# Nanobody mutations against a bacterial Rieske domain-containing protein

Target, a bacterial Rieske domain-containing protein: MAGFVPVLTTPELGPGEMREVHAHGRDLLLVNVGQTYYALDARCPDDGTNLAREGRLTGTVLLCPRDDSAFEVRTGERLAPAGRPPLGRYAIRVEENTIAVGPRLS

Starting nanobody (VHH): EVQLVESGGGLVQAGESLRLSCAASGSISSILLVGWYRQPPGKQREGVAAILKSGTAFYAESVKGRFAISKANAKNTVYLQMNSLRPEDTAVYYCKVIGRRSDYWGQGTQVTVSS

Computed backbone of the complex, before any changes:
Amino acid sequence: MAGFVPVLTTPELGPGEMREVHAHGRDLLLVNVGQTYYALDARCPDDGTNLAREGRLTGTVLLCPRDDSAFEVRTGERLAPAGRPPLGRYAIRVEENTIAVGPRLS
Amino acid sequence: EVQLVESGGGLVQAGESLRLSCAASGSISSILLVGWYRQPPGKQREGVAAILKSGTAFYAESVKGRFAISKANAKNTVYLQMNSLRPEDTAVYYCKVIGRRSDYWGQGTQVTVSS
């Protein structure tokens, strides 16, 4: 299938963990919430903060500590502040413990 | 430094209400999020509700429509109003503050809902 790039194995990303990965020529954030994986832009769109290093994850909410931005990791949607860009979201597949990142969804 | 004191727990009958309070000492401006978590007997701790600095609130699906989180900035206090309580809401409830550099947990307050 078009455009899926293996980036990690499932043991390398436990529940509640985040990790920066590289796929499709860009730095992305991989997040494990429960037993579901999500891929997002790794950088806050407001100030470029690397969310894989500096972000604070609680449940499904990803916080940027530098500008008080908050994002829903399951959708990439911005939760606060209103009227600013969301994070890009990317397709994920998991096959035999291999996590692969596909095309941008939003 | 931030210190957290929870209160308001207790024993109630199913269908009744409780209001939990989490009073924070220290600088409220360094706080990114305040949340309530619970640990039911024999189970892992789970998120219940959270409120951002902006006032935006989030809820676990199991409590939506029954619980409401709010804050009183003048008192450095976050509240959890728990309505229509069920026996499955029985747990130790913890307040958590997520700051820029550190997380802080309260000591917990027991909520017991009898049928």
């Amino acid at each position: 299938m078009a455009g899926f790039v293996p980036v990690l194995t499932t043991p390398e990303l436990g529940p509640g963990e985040m990790r920066e990965v590289h796929a499709h020529g860009r730095d992305l954030l991989l997040v494990n919430v429960g037993q579901t994986y999500y891929a997002l832009d790794a950088r806050c769109p407001d100030d470029g903060t690397n969310l894989a290093r500096e972000g604070r994850l609680t449940g499904t909410v990803l916080l940027c500590p530098r500008d008080d931005s908050a994002f829903e990791v399951r959708t990439g949607e911005r939760l606060a502040p209103a009227g600013r860009p969301p994070l890009g979201r990317y397709a994920i597949r998991v096959e035999e413990n291999t996590i692969a990142v596909g095309p941008r969804l939003s | 430094e931030v210190q957290l004191v929870e209160s308001g727990g207790g024993l109630v009958q199913a269908g009744e209400s409780l209001r939990l309070s989490c009073a924070a000492s220290g600088s409220i401006s360094s706080i990114l999020l305040v949340g309530w978590y619970r640990q039911p007997p024999g189970k892992q701790r789970e998120g219940v509700a959270a409120i951002l600095k902006s006032g935006t609130a989030f809820y676990a699906e199991s409590v939506k429509g029954r619980f409401a989180i709010s804050k009183a900035n003048a008192k450095n206090t976050v509240y959890l109003q728990m309505n229509s309580l069920r026996p499955e809401d029985t747990a130790v409830y913890y307040c958590k503050v997520i700051g820029r550099r550190s997380d802080y947990w309260g000591q917990g307050t027991q909520v017991t809902v009898s049928s």

The starting site comprised target strand residues R56, T58, V61, L63, A70 and L79, plus P65 in a loop. The binder's CDR1 covered T58, L63 and P65, its CDR2 covered V61, A70 and L79, and its CDR3 engaged R56, T58 and L63. Binder framework residue Y37 hydrogen-bonded to target T58.

All structures and binding changes were computed rather than measured. Numbering is sequential along each chain, not by an antibody scheme, and every mutation is in the binder.

## Trial 1: L32I and G99L

L32I with G99L gave a poorer predicted binder than the starting design. In CDR1, L32 had rested against target P65, while G99 in CDR3 had made a backbone hydrogen bond to target R56. The variant could not be placed confidently, leaving the cause unresolved.

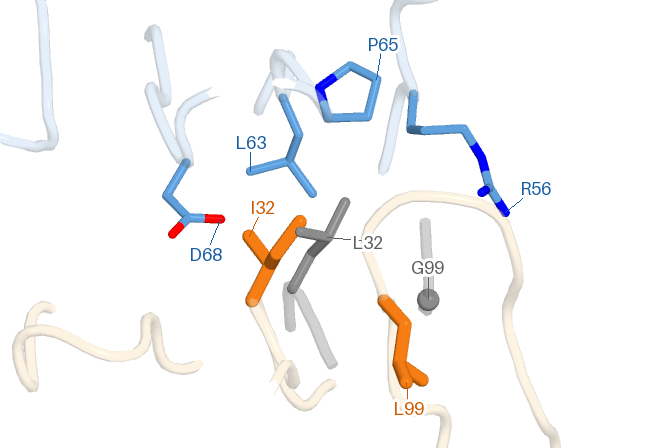
L32I and G99L near target R56, L63, P65 and D68, with old side chains gray, new ones orange and target residues blue. Dashes in these pictures mark polar contacts in a single prediction; a bond that most other predictions lack is treated as absent in the text.

## Trial 2: T56F and I98V

T56F with I98V produced a better predicted binder, which became the current lead. In CDR2, T56 had only grazed target L79, whereas the phenylalanine lay against L79 and A80. The smaller V98 kept isoleucine's contacts with target R56, T58 and L63, and binder L32 gained contact with R56. Added nonpolar contact may have helped, although neither mutation was tested alone.

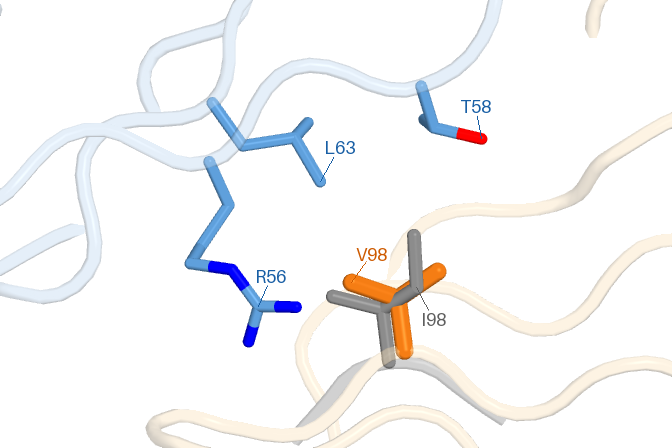
I98V beside target R56, T58 and L63.

## Trial 3: F56Y and F58N

Combining F56Y and F58N made a poorer predicted binder. These CDR2 phenylalanines had covered target V61, L79 and A80. No reliable pose emerged, but replacing F58 with a small polar amide plausibly left nonpolar surface uncovered. The added hydroxyl at binder position 56 could not be judged separately.

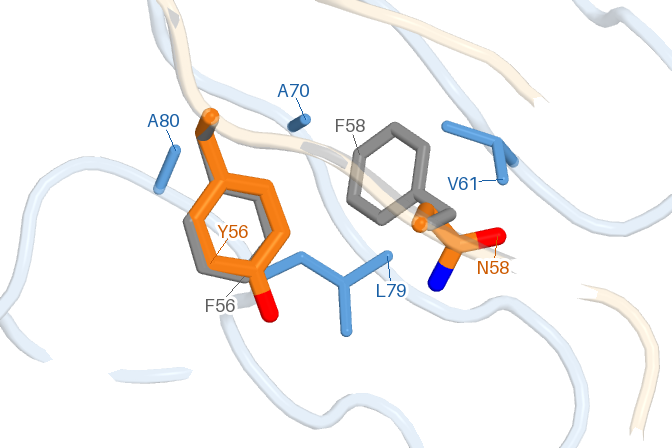
F58N and F56Y, laid onto the earlier design's pose, near target V61, A70, L79 and A80.

## Trial 4: G99S and S102A

The G99S and S102A variant was a poorer predicted binder. Both positions lay in CDR3 near target R56, which G99 bonded through its backbone and S102 only brushed. The variant's placement was uncertain, and the earlier contacts did not explain the loss.

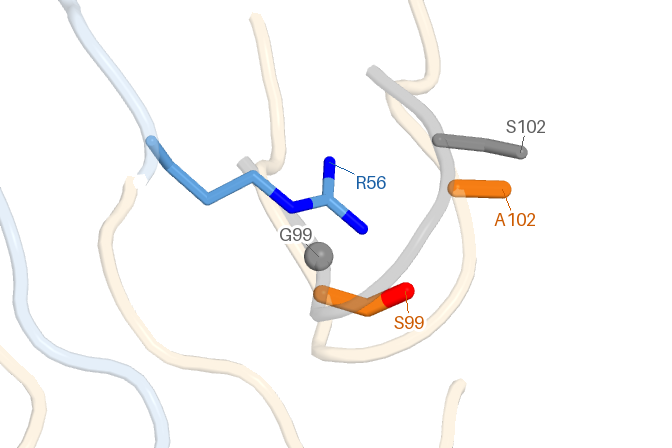
G99S and S102A beside target R56.

## Trial 5: L32I, G99D and D103Y

Together, L32I, G99D and D103Y yielded a much poorer predicted binder, with no dependable pose. L32 had contacted target R56, L63 and P65, and G99 had bonded to R56. Binder D103 had formed a salt bridge with that arginine, which neutral tyrosine cannot do. Losing this charge pair was one plausible cause.

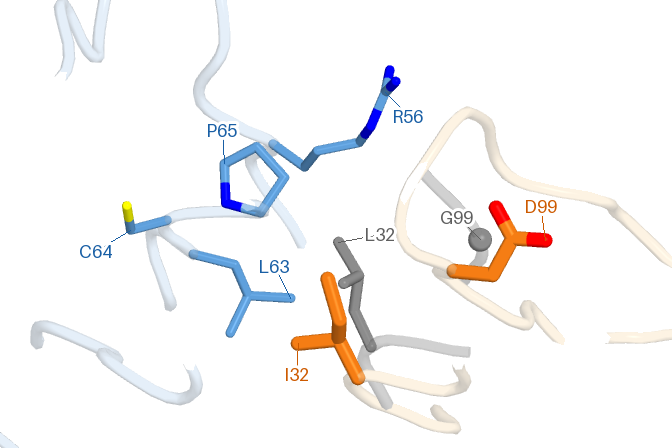
L32I and G99D near target R56, L63, C64 and P65.

## Trial 6: K96R and D103E

K96R with D103E gave a much poorer predicted binder despite preserving both charges. In CDR3, K96 had lightly touched target T58, and D103 had paired with target R56. The variant lacked a trustworthy pose. Both replacements were larger, suggesting that fit mattered here as well as charge.

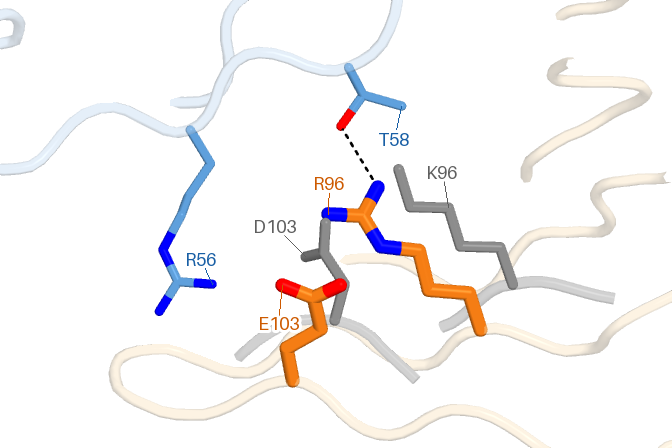
K96R and D103E near target R56 and T58.

## Trial 7: F56L

F56L alone made a poorer predicted binder. The ring had lain against target L79 and A80, and with leucine the complex could not be modelled confidently. Nonpolar character alone was evidently insufficient at this position.

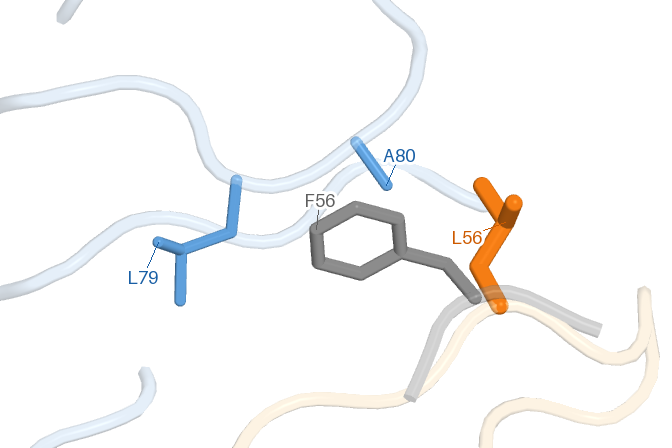
F56L beside target L79 and A80.

## Trial 8: F56D

F56D produced a much better predicted binder and became the current lead. Aspartate gave up the ring's contacts with target L79 and A80 and met loop residue P81 instead. Binder L52 gained contact with target D68 and binder F58 with target A70, while Y37 lost its hydrogen bond to target T58.

The aspartate formed no salt bridge, so charge pairing did not explain the gain. A short, polar side chain may have let CDR2 settle more favorably.

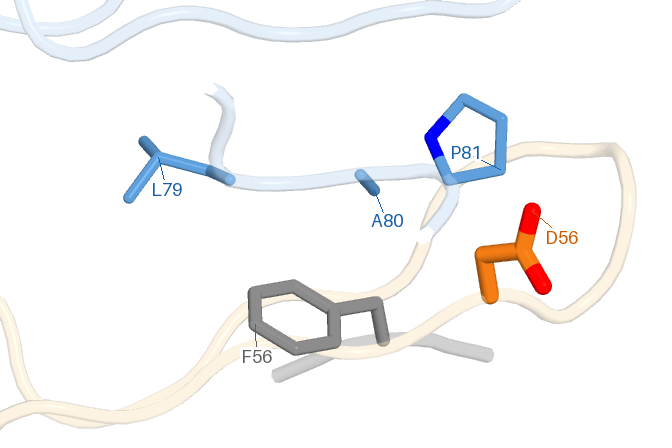
F56D near target L79, A80 and P81.

## Trial 9: G99D

On its own, G99D gave a much poorer predicted binder. Glycine's backbone had bonded to target R56, and the variant had no reliable pose. Adding an acid near that arginine was therefore unhelpful in this sequence, for reasons the contacts did not reveal.

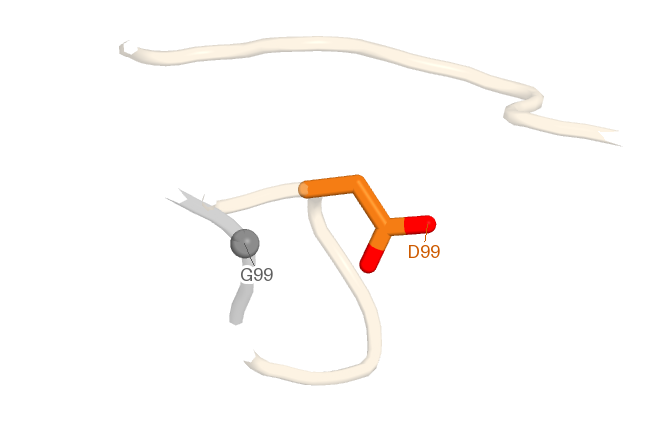
G99D, with no target residue close enough to be drawn.

## Trial 10: L52F, K53R and R100I

The combination of L52F, K53R and R100I was a poorer predicted binder. In CDR2, L52 had contacted target D68, S69 and A70, whereas F52 lay against V61, L63, A70, L79 and A80. K53 had only skimmed target D68, but R53 formed a salt bridge with it and hydrogen-bonded to the backbone of C64, P65 and D67. In CDR3, I100 retained the backbone bond to target R56.

However, binder S54 lost its hydrogen bonds to target D68, and binder D56 moved from target P81 to A80. The bulkier ring may have displaced CDR2 at a cost exceeding the value of the new contacts.

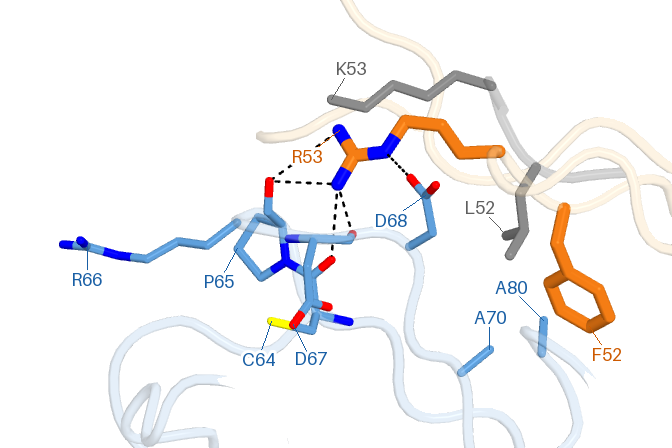
L52F and K53R among target C64, P65, R66, D67, D68, A70 and A80.

## Trial 11: K53R and F58L

K53R with F58L gave a comparable predicted binder, and the current lead was retained. R53 again formed a salt bridge with target D68 and bonded to the backbone of P65. Where F58 had covered target V61, A70 and L79, leucine reached only L79. A polar gain may have offset a packing loss, although several neighboring contacts also shifted.

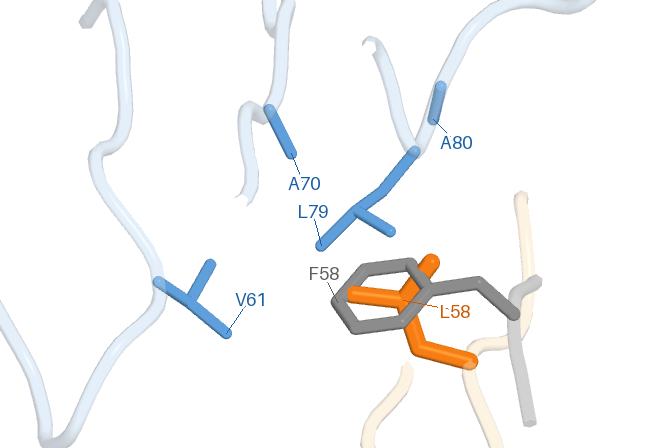
F58L near target V61, A70, L79 and A80.

## Trial 12: L52F and R100I

Pairing L52F with R100I made a much poorer predicted binder. F52 again left target D68 and S69 for L63, L79 and A80, and I100 kept its backbone bond to target R56. Binder S54 lost its bonds to D68, and binder F58 lost target A70. Trial 10 differed only by including K53R and suffered less, suggesting that the arginine's bonds had partly compensated.

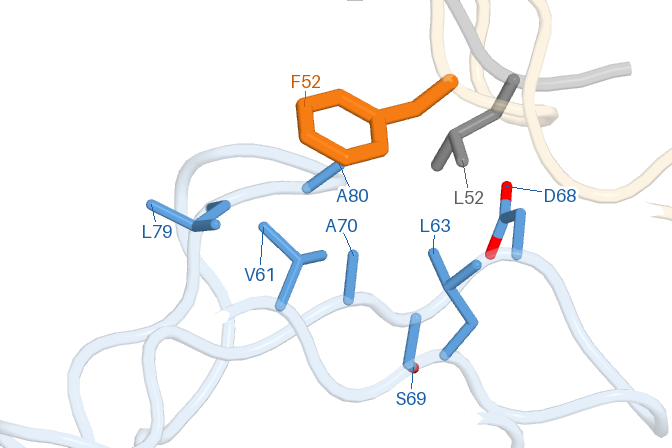
L52F among target V61, L63, D68, S69, A70, L79 and A80.

## Trial 13: S54E, S102D and D103Y

S54E, S102D and D103Y together gave a much poorer predicted binder that could not be confidently positioned. S54 had hydrogen-bonded to target D68, where glutamate would probably bring like charges together. D103Y removed the acid paired with target R56, and a new acid at position 102, previously in slight contact with R56, did not rescue the combination.

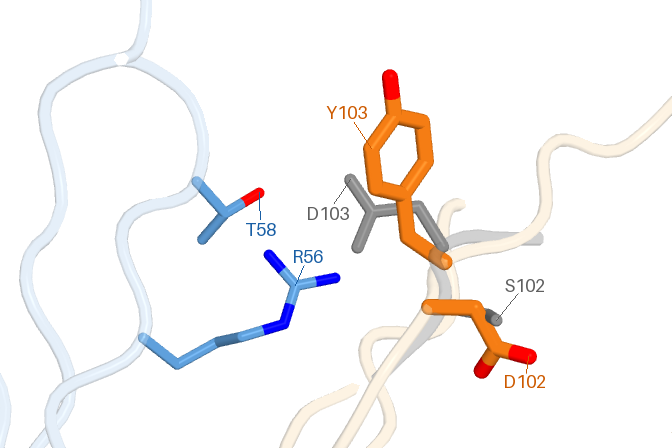
D103Y and S102D, laid onto the earlier design's pose, near target R56 and T58.

## Trial 14: F58E and D103E

A much poorer predicted binder resulted from F58E with D103E. The first put a charge where a ring had covered nonpolar target V61, A70 and L79. The second lengthened the salt-bridge partner of target R56. Either could have been costly, and no dependable pose was obtained.

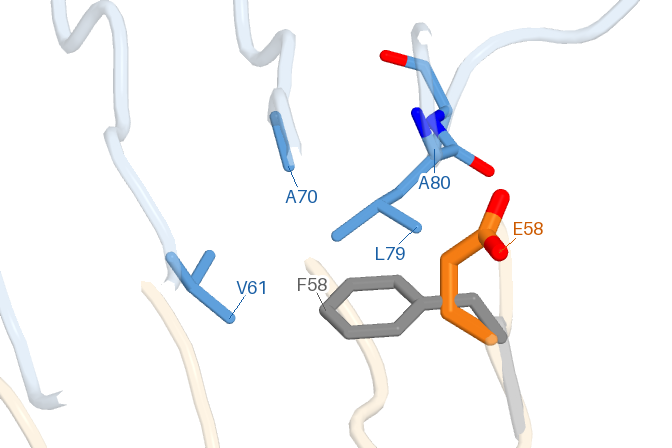
F58E, laid onto the earlier design's pose, near target V61, A70, L79 and A80.

## Trial 15: K53R, G99D and R100I

K53R, G99D and R100I yielded a better predicted binder, which became the current lead. R53 replaced lysine's slight contact with a salt bridge to target D68 and a bond to the P65 backbone. D99 and I100 both kept their backbone bonds to target R56, and I100 added packing against P65. These gains apparently outweighed the loss of binder L52's contact and S54's hydrogen bonds with D68.

G99D had been strongly unfavorable alone, so its effect depended on the accompanying mutations. None of the three could be credited individually.

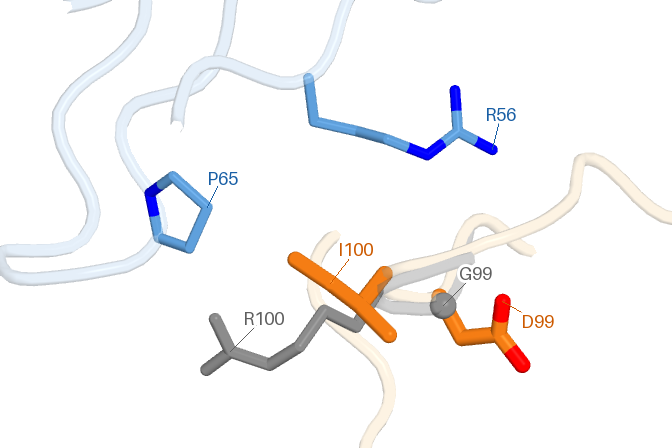
R100I and G99D near target R56 and P65.

## Trial 16: L32F and R53G

L32F with R53G made a much poorer predicted binder, without a reliable pose. Glycine removed the side chain that had engaged target D68 and the P65 backbone. Phenylalanine may also have crowded the space that L32 filled against target R56, L63 and P65.

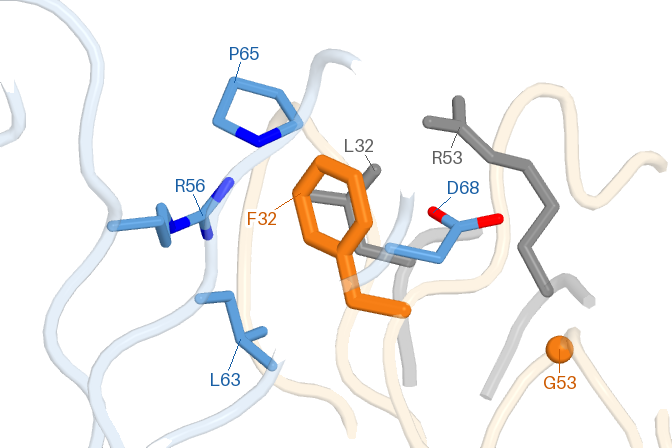
L32F and R53G near target R56, L63, P65 and D68.

## Trial 17: F58L

F58L alone gave a much poorer predicted binder. Leucine kept target L79 but lost V61. Binder L32 also lost target L63, L52 lost target A70, and S102 lost a backbone bond to target R56, although Y37 regained its bond to target T58. The ring probably helped seat the wider interface, consistent with K53R having masked its loss in trial 11.

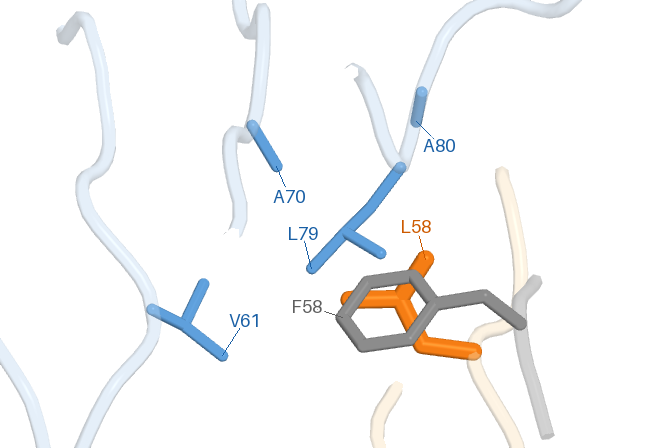
F58L beside target V61, A70, L79 and A80.

## The resulting design

The best design came from trial 15 and carried K53R, T56D, I98V, G99D and R100I relative to the start. It was a much better predicted binder than the starting nanobody, with a confidently modelled interface.

Final sequence: EVQLVESGGGLVQAGESLRLSCAASGSISSILLVGWYRQPPGKQREGVAAILRSGDAFYAESVKGRFAISKANAKNTVYLQMNSLRPEDTAVYYCKVVDIRSDYWGQGTQVTVSS

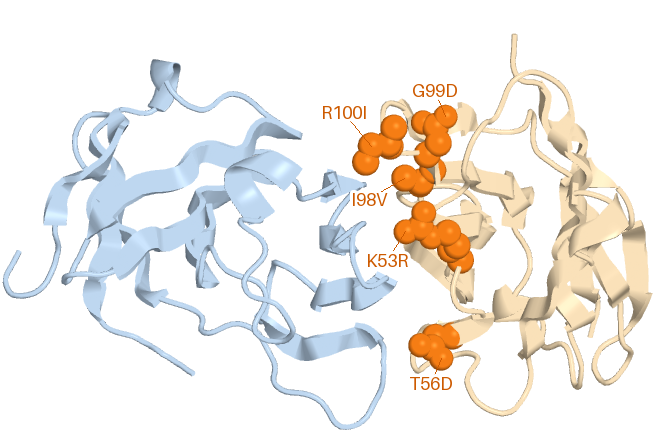
The whole final complex, with the target pale blue, the binder pale orange and side chains that differ from the start as orange spheres.

## What the target wants from a binder

The predictions favored nonpolar packing flanked by two charge pairs. Binder F58 supplied an aromatic ring for target V61 and L79, while binder leucines 32 and 33 covered target L63 and L52 met target A70. Binder R53 paired with target D68, and binder D103 with target R56. That arginine also bonded to the CDR3 backbone at positions 99, 100 and 102, with binder V98 packed alongside and I100 against target P65. At binder position 56, near target P81, aspartate was preferred to phenylalanine or leucine.

The predictions argued against shrinking F58 or making it polar. They also disfavored variants that replaced L32 or D103, enlarged L52, stripped the side chain from R53 or put an acid at binder position 54, though these were tested only in combinations. Aspartate at binder position 99 was favored only alongside R53 and I100, so the predictions supported keeping those three together.